User: The target is the N-acetylgalactosamine-specific PTS system EIIA component 2 from Enterobacterales.

Target sequence: MLSIILTGHGGFASGMEKAMKQILGEQSQFIAIDFPETSSTALLTSQLEEAIAQLDCEDGIVFLTDLLGGTPFRVASTLAMQNRAVK

Starting minibinder: SNRIDILTRMVDSQVFAINLVLDDPDAASDVPALKIFIVILEPLIEIIEEVGRRLEEEGELSEEDRRIVESLKRRAERALREVREALARQ

Folding the sequences together gives this model.
Amino acid sequence: MLSIILTGHGGFASGMEKAMKQILGEQSQFIAIDFPETSSTALLTSQLEEAIAQLDCEDGIVFLTDLLGGTPFRVASTLAMQNRAVK
Amino acid sequence: SNRIDILTRMVDSQVFAINLVLDDPDAASDVPALKIFIVILEPLIEIIEEVGRRLEEEGELSEEDRRIVESLKRRAERALREVREALARQ
């Protein structure tokens, strides 16, 4: 089963996660990680690395981000380039 | 406008990820992922329409911006159709 990590500015990821749970029920292989103003590139990188490690990556991981070219997108893209089974 | 640029980046981000999944036959059969994409795309299309309406009401929707909004809507709608078609094959 494909894994999904959703990340974005502010509460984008957690807000979408709540909607997904309401509409679709609990989703395995899905993690939401917010990027609020109190965060940093280093903290986001660490959180995404932990999410990758928590997921069963056998079938691959897709990063979804709120904005192309934003910090979440750029961190996720860097990690995807470092991992053979990602996005 | 700044709102159009943000909207473009939102659409680009979702379409980029969805196309990666749909272009891989093994990933394109993952029913939970396809359903998540639908949950994302449906409200995105409504947001595109609402931003266009608000800018037009404010007198800030140039002809160029109108074409961009229409293009964003078509791209999101196409992605939604492709996701639904992939889901229907499962």

All structures here are models, and every effect on binding is predicted rather than measured.

What does Glu46→Gln do to the binder?

Reply: Glu46, in helix 3, has no steady contact with the target. Predicted binding is essentially unchanged, so the starting design remains the running best. Glutamine makes no lasting contact either, suggesting this charge matters little.

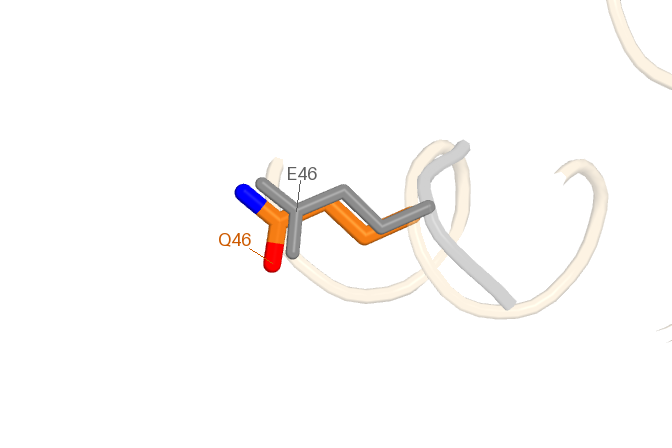
Glu46→Gln, with the old side chain gray and the new one orange; target residues, blue in other close-ups, are too distant to appear. The close-ups each come from a single predicted structure, whose polar contacts are dashed; the description keeps to bonds found in a majority of the models.

User: What about Leu20→Pro?

Reply: Leu20, in helix 1, rests against the target's Lys87. This mutant is expected to be a much stronger binder and becomes the running best. Proline has no steady target contact, but binder Phe16 gains one with target Leu68, while binder Val21 loses target Val62. Proline restricts the backbone and often bends helices, so it may help by repositioning its neighbors.

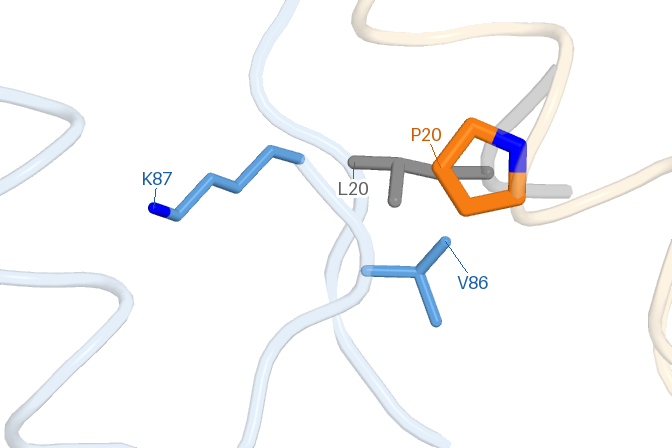
Leu20→Pro beside target Val86 and Lys87.

User: With Pro20 in place, how does Val83→Ala fare?

Reply: Val83 sits in helix 4 without a regular partner on the target. The swap is expected to hurt. Alanine also stays off the interface, yet binder Phe37 loses target Leu64, perhaps because the smaller side chain loosens the binder's own packing.

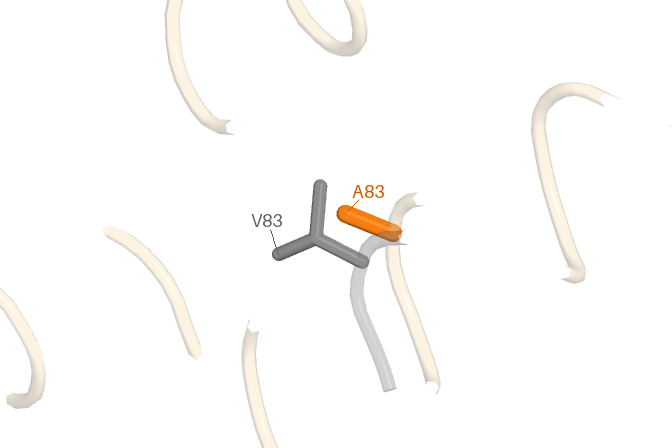
Val83→Ala, with no target residue near enough to draw.

User: And Ser71→Ala?

Reply: Ser71, also in helix 4, does not consistently touch the target. The mutant performs about the same in silico and is not kept. Alanine adds no contact, and the hydroxyl appears dispensable.

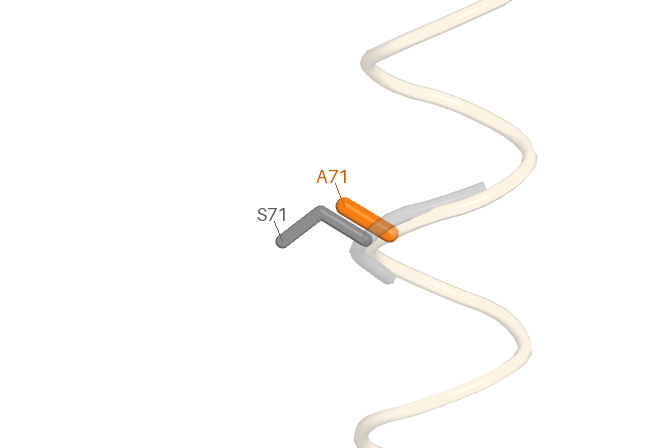
Ser71→Ala, with the target out of view.

User: What happens with Val39→Arg?

Reply: Val39, in helix 3, nestles against Met20, Ile23 and Leu24 on a target helix. Predicted binding is far weaker. Arginine reaches the same residues, but binder Ile40 loses target Met20. A long, charged side chain probably suits this hydrophobic patch poorly.

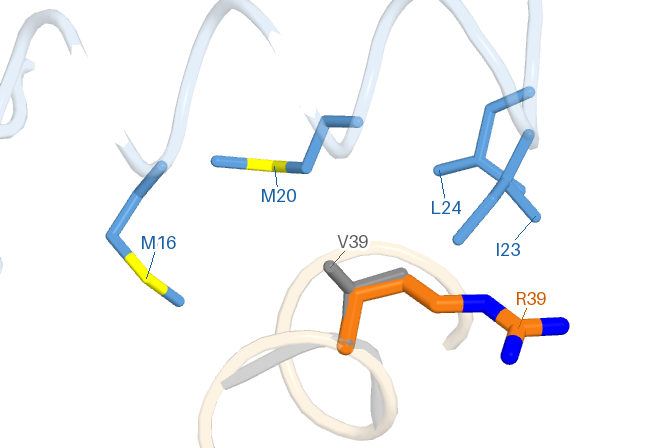
Val39→Arg with target Met16, Met20, Ile23 and Leu24.

User: How about Pro32→Phe?

Reply: Pro32, early in helix 3, lies against the target's Met1. The mutant underperforms badly in silico. Phenylalanine meets target Leu24, Gln27 and Phe30 instead, which may not compensate for losing proline's compact fit and backbone restraint.

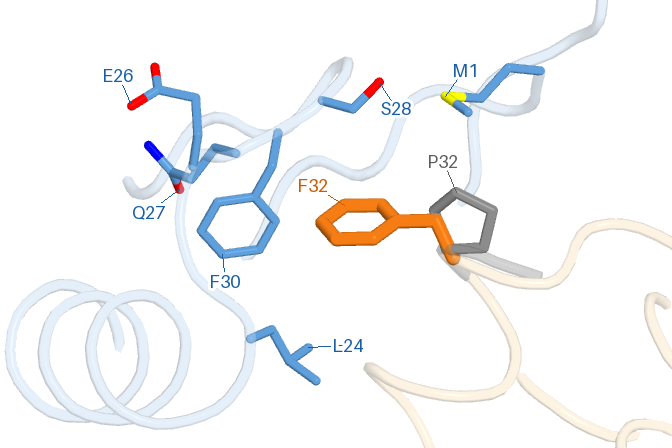
Pro32→Phe among target residues including Met1, Leu24, Gln27 and Phe30.

User: What does Lys35→Ile do?

Reply: Lys35, in helix 3, leans on the target's Leu24. The swap is expected to hurt greatly. The mutant cannot be placed reliably on the target, so its contacts offer no explanation.

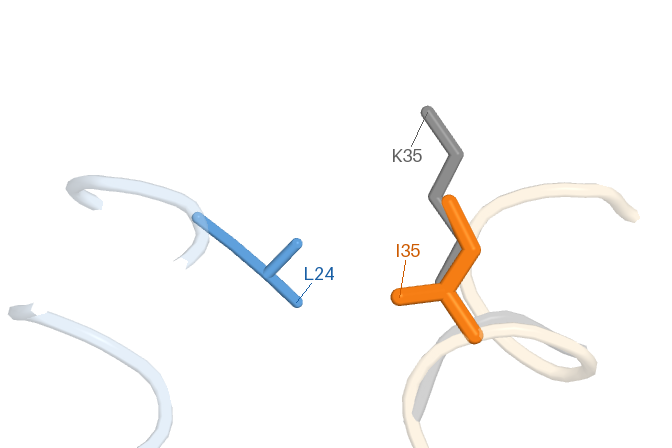
Lys35→Ile next to target Leu24.

User: And Val39→Met?

Reply: The running best still has valine against target Met20, Ile23 and Leu24. This mutant is expected to be a much weaker binder. Methionine keeps those partners and adds target Ala19. Since it is uncharged and shares arginine's outcome, the site likely favors valine's short, branched shape.

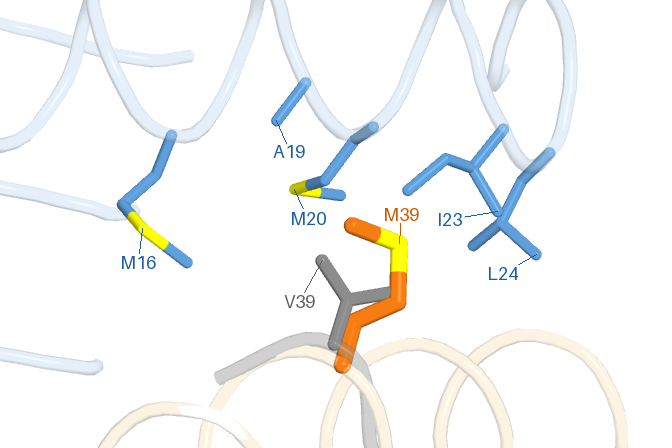
Val39→Met with target Met16, Ala19, Met20, Ile23 and Leu24.

User: What comes of Asp30→Glu?

Reply: Asp30, in a binder loop, touches target Met1 and Leu2 and hydrogen-bonds to the latter's backbone. Predicted binding is weaker. Glutamate preserves these interactions but comes near the target's Asp59, and binder Pro32 loses target Met1. The extra length plausibly brings charge repulsion and shifts the loop.

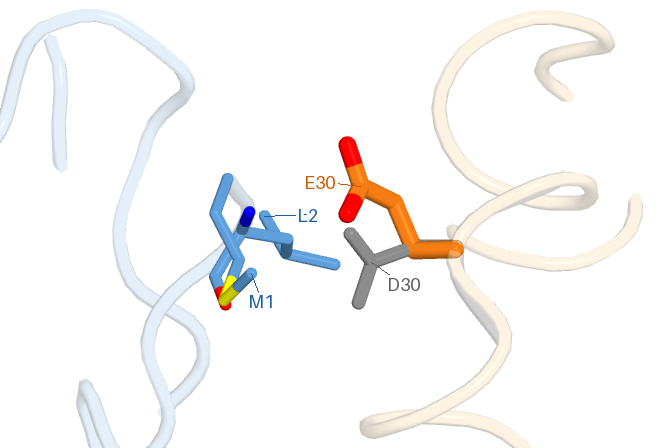
Asp30→Glu beside target Met1 and Leu2.

User: How does Ala17→Leu fare?

Reply: Ala17, in helix 1, only grazes target Val62, Phe63, Leu64 and Lys87. In silico, the mutant underperforms by a wide margin. Its modeled placement is too uncertain to interpret, so crowding by leucine is only a guess.

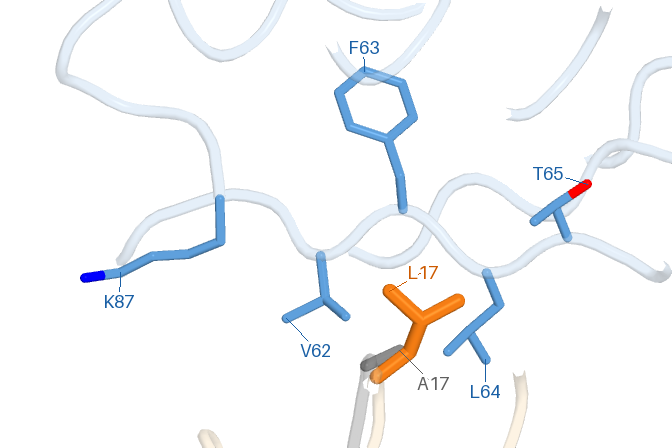
Ala17→Leu with target Val62, Phe63, Leu64, Thr65 and Lys87.

User: And Ala17→Gln?

Reply: This replaces the same alanine, lightly brushing the target's strand and Lys87. The swap is expected to hurt. Glutamine presses against target Phe63 and Leu64 and hydrogen-bonds with Thr65, including its backbone, while binder Val21 trades target Leu2 for Val62. Both larger residues lose out, suggesting that a small side chain matters more here than added bonds.

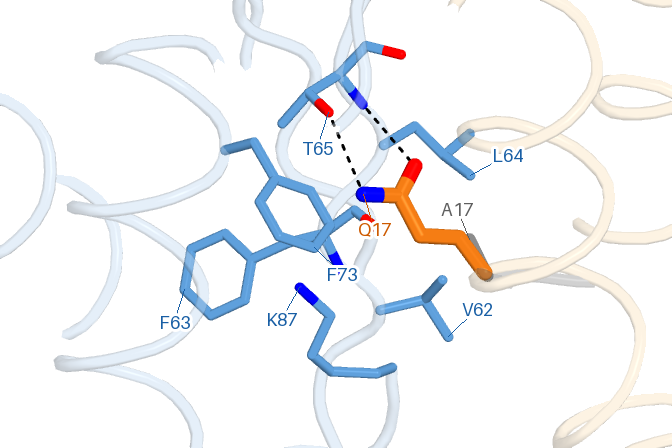
Ala17→Gln with target Val62, Phe63, Leu64, Thr65, Phe73 and Lys87.

User: What about Lys35→Phe?

Reply: The binder's lysine lies along target Leu24. With phenylalanine, predicted binding is weaker. The ring touches that same leucine, so contacts do not explain the loss. Together with the isoleucine result, this may reflect a preference for lysine's flexibility or charge.

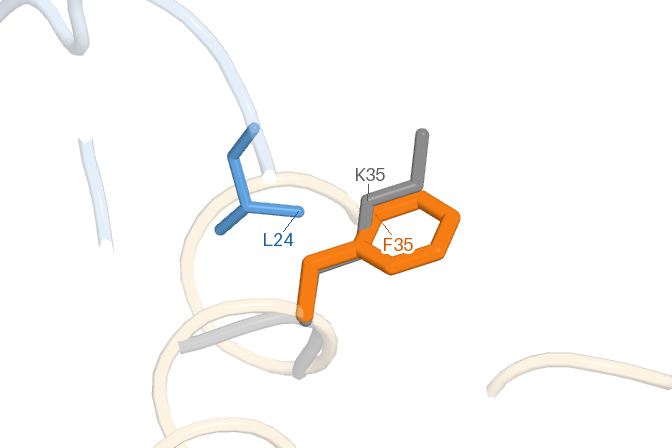
Lys35→Phe next to target Leu24.

User: What does Phe37→Tyr do?

Reply: Phe37, in helix 3, sits against Leu64 on a target strand. The mutant is expected to be a far weaker binder. Tyrosine retains the contact, so the cause is unclear, though its hydroxyl may be costly to bury in nonpolar surroundings.

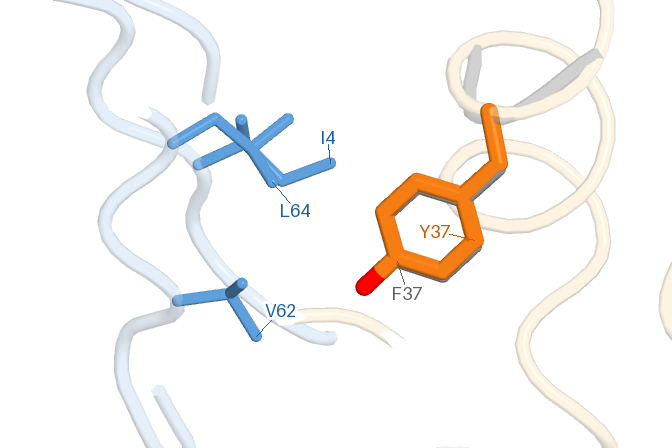
Phe37→Tyr with target Ile4, Val62 and Leu64.

User: How about Pro20→Gln?

Reply: The binder's Pro20 has no persistent target partner. Predicted binding is much weaker after the swap. Glutamine skims target Val86 and Lys87, binder Val21 regains target Val62, and binder Ala27 reaches target Leu2. However, binder Phe16 loses target Leu68, consistent with proline holding helix 1 in a favorable arrangement.

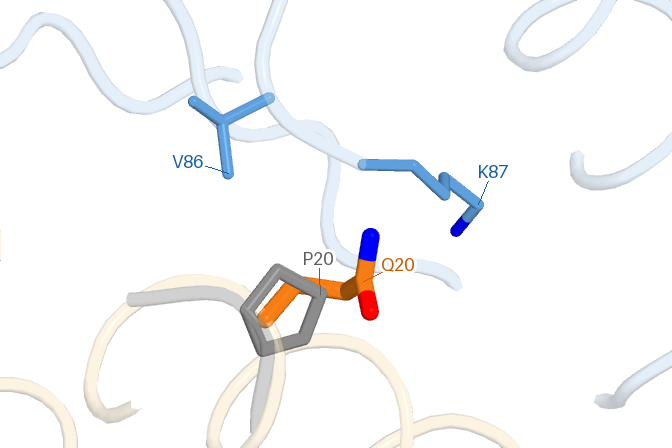
Pro20→Gln beside target Val86 and Lys87.

User: And Asp30→Tyr?

Reply: The binder's aspartate contacts target Met1 and Leu2, with a hydrogen bond to the Leu2 backbone. The mutant underperforms sharply in silico. Tyrosine touches both residues but lacks that bond, and binder Pro32 again loses target Met1. Aspartate seems to supply the bond at a length the loop can accommodate.

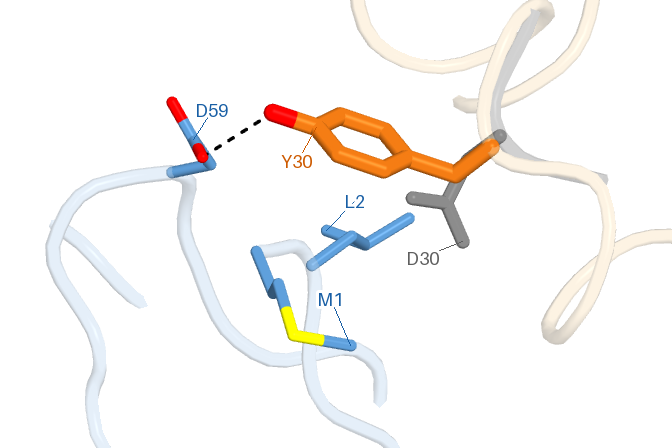
Asp30→Tyr with target Met1, Leu2 and Asp59.

User: What happens with Ile47→His?

Reply: Ile47, in helix 3, makes no sustained contact with the target. The swap is expected to help, and it joins Pro20 in the running best. Histidine has no steady target partner either, so contacts leave the gain unexplained. An indirect effect on the binder's helix packing is possible.

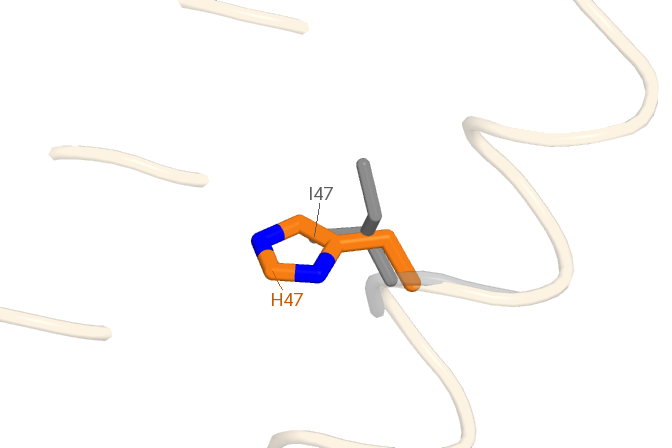
Ile47→His, with no target residue close enough to show.

User: With His47 in place, what does Pro20→Tyr do?

Reply: In this design, Pro20 just brushes the target's Val86. The swap is expected to hurt substantially. Tyrosine settles against that valine, and binder Phe37 gains target Ile4. But in helix 1, Arg9 loses target Leu67, Gln14 loses its hydrogen bond to the target's Thr65 backbone, and Phe16 loses target Leu68. The Phe16 contact is also absent with leucine or glutamine at position 20, again suggesting that proline acts through backbone shape.

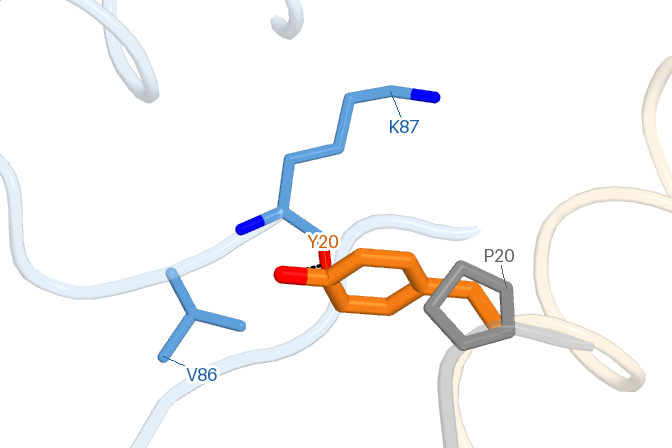
Pro20→Tyr beside target Val86 and Lys87.

User: Which design is best overall, and what does this target want from a binder?

Reply: The best carries Leu20→Pro + Ile47→His. Its predicted binding is far stronger than the starting design's, and its interface is modeled with confidence.

Final sequence: SNRIDILTRMVDSQVFAINPVLDDPDAASDVPALKIFIVILEPLIEHIEEVGRRLEEEGELSEEDRRIVESLKRRAERALREVREALARQ

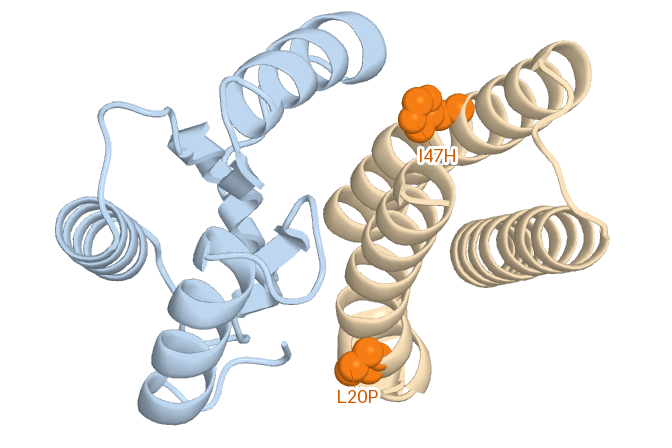
The final complex, with the target pale blue, the binder pale orange, and the side chains from Leu20→Pro + Ile47→His as orange spheres.

The predictions favor a helix 1 that combines hydrogen bonding with nonpolar packing. Binder Arg9 bonds to the backbone of target Leu68, and binder Ser13 and Gln14 bond to target Thr65. Binder Phe16 covers target Leu68, Phe73 and Lys87, while binder Val21 meets target Leu2 and Val62. These roles rest on the structures alone, whereas the swaps support a small alanine at binder position 17 and proline at 20.

In helix 3, the models favor closely fitted hydrophobic side chains. Binder Ile36, Val39 and Ile40 gather around target Met20, and binder Phe37 lies against target Val62 and Leu64. Valine at 39 and phenylalanine at 37 outperform their tested replacements in silico. So do the binder's short, hydrogen-bonding Asp30, compact Pro32 and flexible Lys35.

The predictions argue against extra bulk at binder positions 17, 30, 32 and 39, hydrophobic replacements at 35, a hydroxyl at 37 and trimming Val83. Added contacts alone are a poor guide here, since both favored swaps appear to act indirectly.